# Substitutions in a nanobody against HRbin02_00504

The target is the archaeal protein HRbin02_00504: MISEEVGVGLVRLARSAIMKDLGLEKELHLESSLRSPAIRRGVFVTLYQHEKKELRGCMGLPLPRSNIVDDTITAARLAAFYDPRFPPLTPSEADRVVVELTLLTEPEEIISEPRSSLPEQIRIGLDGLIIEADEGAGILLPQVPVEYGWDAEEFLMHLCLKAGLRPTDWLRRDVKIYRFNADIFAEESPRGIVKRIMLKTPRT

The starting nanobody, numbered sequentially like the target: EVKLVESGGGLVQPGGSLRLSCAASGSTFRLYLMGWYRQTPGKQRDLVADILVGDDTYYGDSVKGRFTISRDNTKNTVYLQMNSLKPEDTAVYYCYGVQGDLQFYWGQGTQVTVSS

In silico complex, binder last:
Amino acid sequence: MISEEVGVGLVRLARSAIMKDLGLEKELHLESSLRSPAIRRGVFVTLYQHEKKELRGCMGLPLPRSNIVDDTITAARLAAFYDPRFPPLTPSEADRVVVELTLLTEPEEIISEPRSSLPEQIRIGLDGLIIEADEGAGILLPQVPVEYGWDAEEFLMHLCLKAGLRPTDWLRRDVKIYRFNADIFAEESPRGIVKRIMLKTPRT
Amino acid sequence: EVKLVESGGGLVQPGGSLRLSCAASGSTFRLYLMGWYRQTPGKQRDLVADILVGDDTYYGDSVKGRFTISRDNTKNTVYLQMNSLKPEDTAVYYCYGVQGDLQFYWGQGTQVTVSS
């Protein structure tokens, strides 16, 4: 479990990296609590347009690469400038986006007999998913099914589509499905207060 | 669909050199991150080196200064020059690529063996 101080500091680091690369700040802001963290987590940075509440970029490192400070900077840069769904973030957008950080637990493979029972092992609002097949791979974060109101089977179907597979390919025995959990921290407004995000189940 | 094809593995003596290649085929999209992981039996895959589409590189501590990663973005090909090889570099080396929308791919692996 990631402490609030560390999570808040990493969001501010992600913001600082983006602002530096936009030419709006000269140096990275690295809080002293982060100078030697012993954290080995995958990390994703998500940018939302604040007023429209729409995705603006989401990229990251599913496995630890370097250390969490460097990996957060890398994820922030990827999300802001290298997400192929969007043009690179511009300086004028900096005050219109909020930064969200997702820190992943180590993925564990989920196995079910029969395979059609896999949805029973997926907890909407807690689990993210990874799919691996010879044809491709994909990841969906825990926020995604909550945002779209998906149940576990819908989550698996969209995970397949993310990987370039057919919606039912999660039923194939040669396809691997992994689940992970996340600690999520986000700005409440652009450059604003950073808080831990608690997801809610959309179908209660 | 994307397929990663590796080449250049083999047997080499300590202090020797090898060059690995990995070409992506079947994709119309540029892989924004390409690199190499390695695995010894019973261990997790360890990141050896990777390179972003913008030529930002990363090296694991155990290979920094000895290995050099580079890429040819027009061919979606990554190269790993491995110098001053040590017995502890013995592993299966897997090419790794990340495509937009968080799709990622592994190669089949190529064995590198460093022994006298």

Every structure and binding outcome here comes from computation, not experiment.

## CDR3 and its partner loops

Do Y to S at position 58, L to D at position 102 and F to W at position 104 weaken the starting binder?

Result: Yes, predicted binding is weaker. In CDR2, S58 loses the tyrosine's hydrogen bond to the backbone of target R65 and its contact with S66. In CDR3, D102 gains a salt bridge to target K162, and W104 spreads from target A137 onto P62, I130, G138 and I139. The loss at 58 may outweigh these additions.

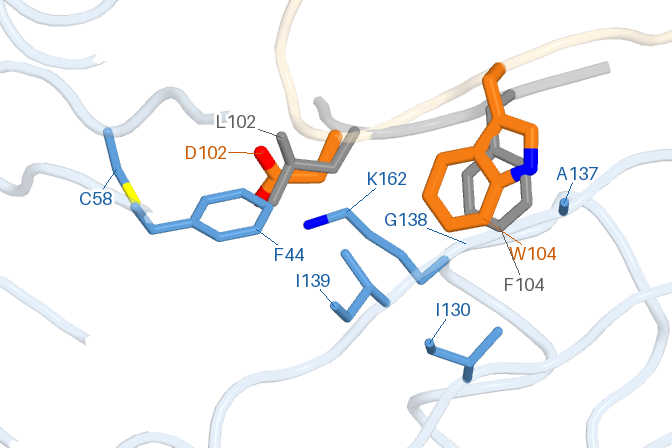
Binder positions 102 and 104 near target I139 and K162, with old side chains gray, new ones orange and target residues blue. These views use one predicted model apiece and draw its polar contacts as dashes; only those that persist from model to model count as bonds in the text.

Do Y to R at position 58 and D to W at position 101 outperform the template, our best design so far?

Result: No, the variant underperforms in prediction. The old Y58 lies against target R65 and S66, while D101 forms salt bridges with target R85 and K162. The variant cannot be placed reliably, so contacts offer no explanation.

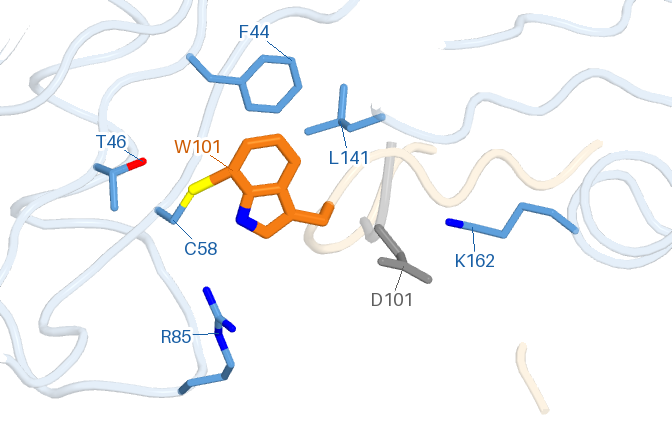
D to W at position 101, near target F44, R85 and K162.

Is Q to R at position 103 a gain or a loss?

Result: Seemingly neither; the prediction is a wash. Both CDR3 residues hydrogen-bond to the backbone of target K162. Arginine gives up the packing against that lysine, while small contacts appear elsewhere.

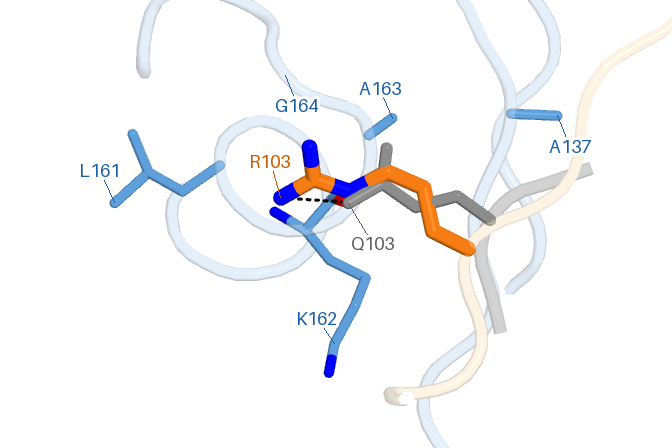
Q to R at position 103, beside target K162.

Does L to D at position 102, alone, leave less affinity than the template has?

Result: No, predicted affinity rises, and this becomes the template. Leucine rests on target F44 and I139, whereas aspartate touches L141 and forms a salt bridge with K162. A polar partner for that lysine apparently suits this site better than leucine's hydrophobic bulk.

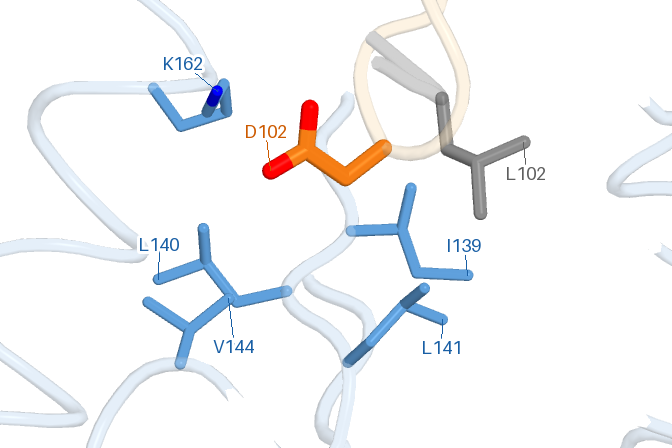
L to D at position 102 near target L141 and K162, with the old binder laid onto the new pose.

Is the binder worse after V to Q at position 98 and F to S at position 104?

Result: Yes, it is predicted to bind worse. In CDR3, Q98 trades contact with target P62 for a hydrogen bond to the G60 backbone. S104 makes a backbone hydrogen bond with target A137 but loses the ring's packing across P62 and A137 to I139, probably the costlier change.

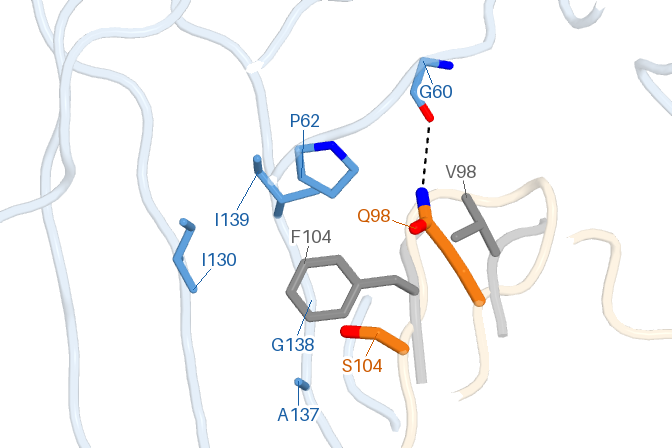
V to Q at position 98 and F to S at position 104, near target G60, P62 and A137.

What is the effect of Y to V at position 32, V to Q at position 98 and F to W at position 104?

Result: Strongly positive in prediction, and all three enter the template. In CDR1, V32 still touches target M59 and L78 but drops the tyrosine's hydrogen bond to the G60 backbone. Q98 now supplies one while touching P62. W104 keeps the phenylalanine's contacts, adding target I130 and a backbone hydrogen bond with A137. The three may cooperate, and none can be credited alone.

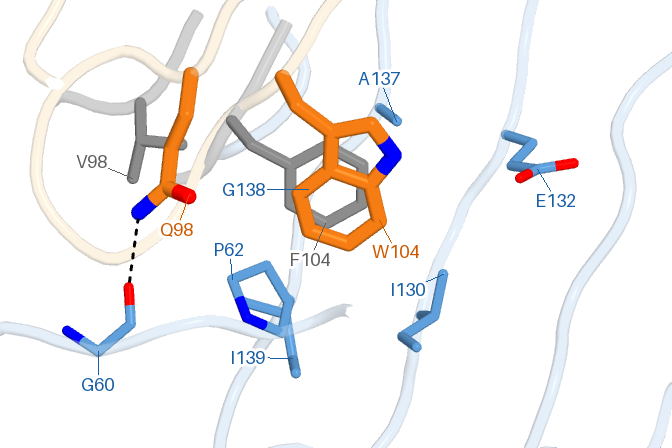
V to Q at position 98 and F to W at position 104, near target G60, I130 and A137.

## Around target R65, M59 and A137

Do Y to W at position 58 and G to K at position 100 weaken binding?

Result: Yes, the modelled binder is much weaker. W58 still lies against target R65 and S66, adding a hydrogen bond to S66. In CDR3, glycine grazes target M59, whereas K100 finds no stable partner. Binder L52 and D56 lose their hold on R65, and Q98 leaves P62, suggesting that added bulk disturbs the fit.

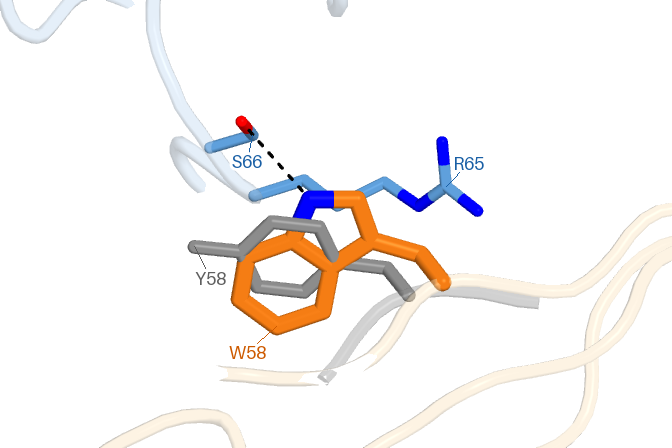
Y to W at position 58, beside target R65 and S66.

Do V to Y at position 32, L to E at position 52 and T to V at position 57 outperform the template?

Result: No, predicted binding falls far short, and the binder shifts. Y32 leaves target L78 for Y82 and P84. In CDR2, E52 exchanges packing on target R65, T74 and L78 for a salt bridge to R65, while binder D56 loses its own. Position 57 only brushes R65 either way. Swapping one bridge for another seems poor compensation for lost packing.

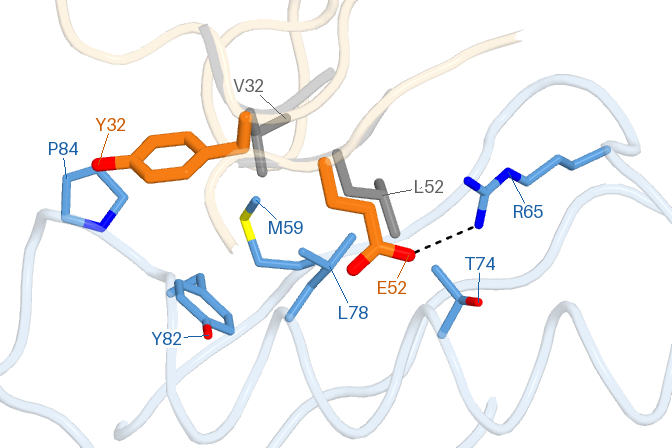
V to Y at position 32 and L to E at position 52, near target R65, L78 and Y82.

Is W to Y at position 104 a gain or a loss?

Result: A predicted loss. Tyrosine hydrogen-bonds to target E132 and still touches A137, but loses the backbone hydrogen bond and the packing on P62, I130, G138 and I139. This largely nonpolar patch seems to reward broad coverage over one polar contact.

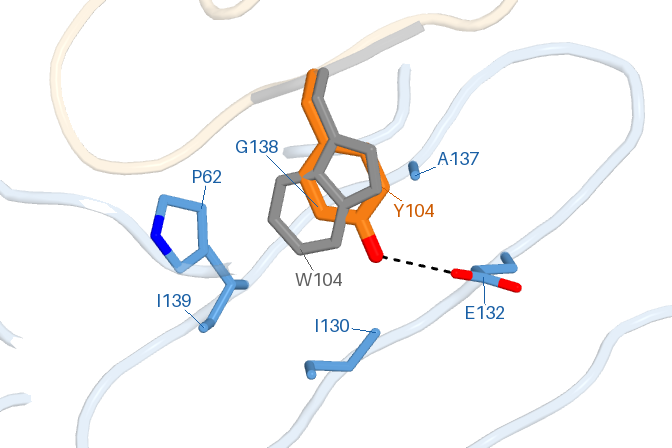
W to Y at position 104, near target I130, E132 and A137.

Do L to R at position 52, Y to F at position 58 and D to E at position 101 reduce affinity?

Result: Yes, far less predicted affinity remains. R52 abandons target R65 and L78, scarcely reaching T74, and F58 moves from R65 and S66 to D70. E101 keeps its predecessor's contacts with target M59 and R85 but approaches the like-charged D83. Binder D56 also loses its salt bridge, so a loosened grip on R65 is a plausible cause.

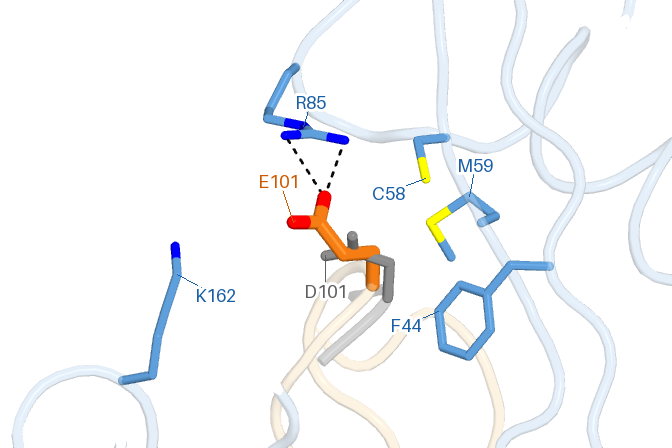
D to E at position 101, near target M59 and R85.

Is the binder worse after G to N at position 54 and D to P at position 101?

Result: No, it is predicted to bind better, and both join the template. In CDR2, N54 settles against target Y82, which glycine only skims. P101 keeps contact with target M59 but gives up the R85 salt bridge, which is apparently dispensable. Extra packing or a stiffer CDR3 could explain the gain.

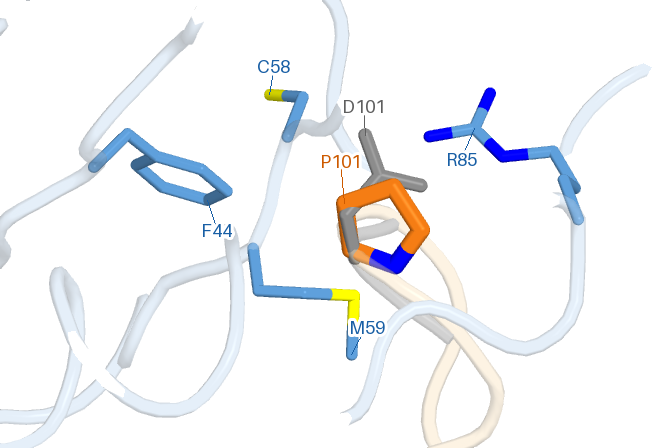
D to P at position 101, near target M59 and R85.

## The charged contacts

What is the effect of V to F at position 32, Y to S at position 58 and D to I at position 102?

Result: Strongly negative in prediction. F32 touches target M59 and L78, as valine does, while S58 loses S66. I102 keeps the backbone hydrogen bond to target I139 and adds packing there, but cannot form the K162 salt bridge. The blame cannot be divided among them.

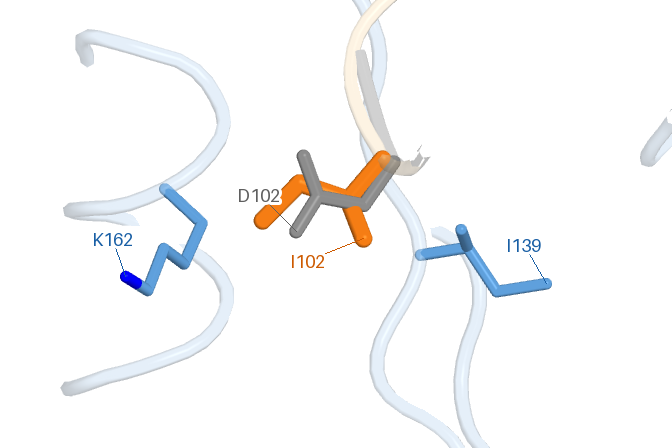
D to I at position 102, beside target I139 and K162.

Does D to G at position 50 weaken binding?

Result: Yes, the predicted weakening is large. This CDR2 aspartate lies against target R65 and forms a salt bridge with it; glycine makes no lasting contact. Binder L52 and D56 lose R65 too, suggesting that D50 holds the arginine in place for its neighbours.

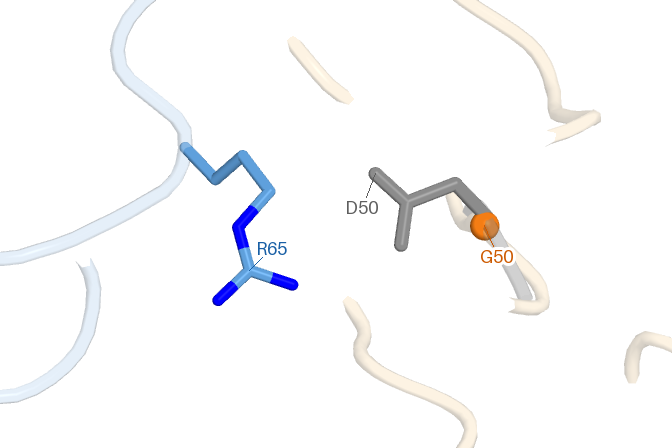
D to G at position 50, beside target R65.

Does P to R at position 101 outperform the template?

Result: No, they perform alike in prediction. Arginine keeps target M59 and adds C58, but brings positive charge near R85. These effects may cancel, and proline's rigidity appears unnecessary.

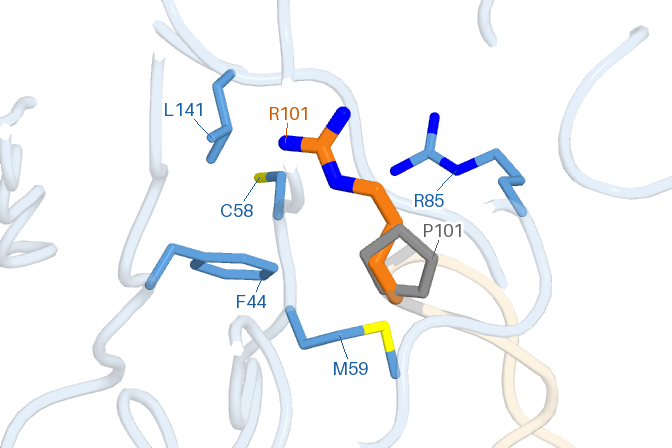
P to R at position 101, near target C58, M59 and R85.

## The target's 60s and 130s

Are L to R at position 33, Y to L at position 96 and D to Q at position 102 a gain or a loss?

Result: Neither, by prediction. In CDR1, leucine hardly reaches the target, while R33 hydrogen-bonds to the L63 backbone and presses against the like-charged R65. In CDR3, L96 preserves contact with target L63, and Q102 replaces the K162 salt bridge with a hydrogen bond. A neutral polar partner may suffice there, though the other substitutions could mask a cost.

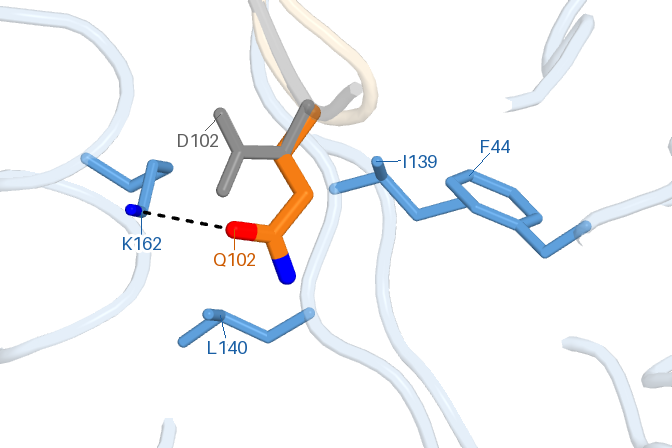
D to Q at position 102, beside target I139 and K162.

Do V to Y at position 53, W to M at position 104 and Y to W at position 105 reduce affinity?

Result: Yes, predicted affinity drops. In CDR2, Y53 adds target L78 to its Y82 contact, but binder N54 loses Y82. In CDR3, M104 keeps the tryptophan's contacts except target I130, and W105 only grazes G136, where tyrosine sits snugly. Thinner packing may be responsible.

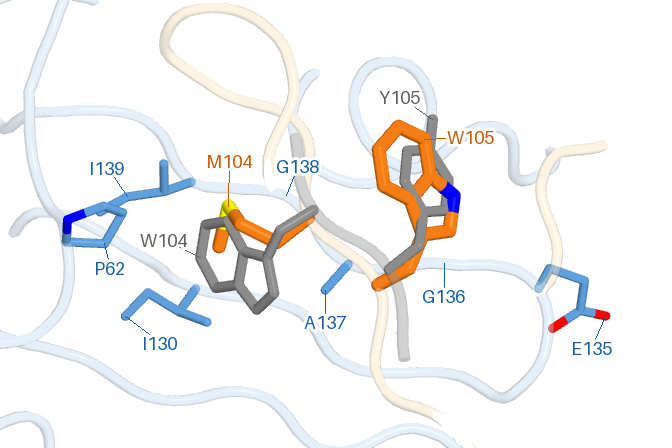
W to M at position 104 and Y to W at position 105, near target I130 and G136.

## What the target wants

The best design comes from round eleven. It carries V32, N54, Q98, P101, D102 and W104, and is predicted to bind far better than the starting nanobody.

Its sequence: EVKLVESGGGLVQPGGSLRLSCAASGSTFRLVLMGWYRQTPGKQRDLVADILVNDDTYYGDSVKGRFTISRDNTKNTVYLQMNSLKPEDTAVYYCYGQQGPDQWYWGQGTQVTVSS

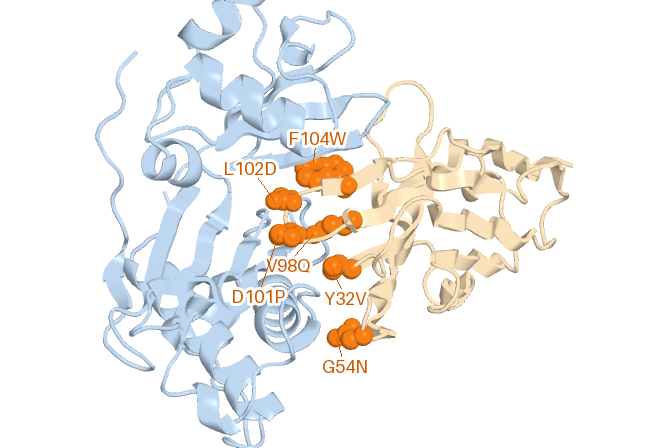
The final complex, target pale blue and binder pale orange, with side chains that differ from the start as orange spheres.

The predictions favor surrounding target R65 with the binder's acidic D50 and D56, nonpolar L52 and aromatic Y58. Evidence is firmest for D50, since positions 52 and 58 change only alongside others.

In CDR3, they favor tryptophan at 104 across the target's P62, I130 and A137 to I139 patch, and aspartate, or perhaps glutamine, at 102 facing target K162. Binder position 101 accepts proline or arginine, and 103 glutamine or arginine. With less certainty, they favor compact V32 on target M59 and L78, Q98 bonding to the G60 backbone, and N54 against Y82.

The predictions discourage removing the aspartate at 50, shrinking the side chain at 104 and, more tentatively, charging position 52 or replacing Y58. A new hydrogen bond or salt bridge is no assurance of better predicted binding when existing packing is lost.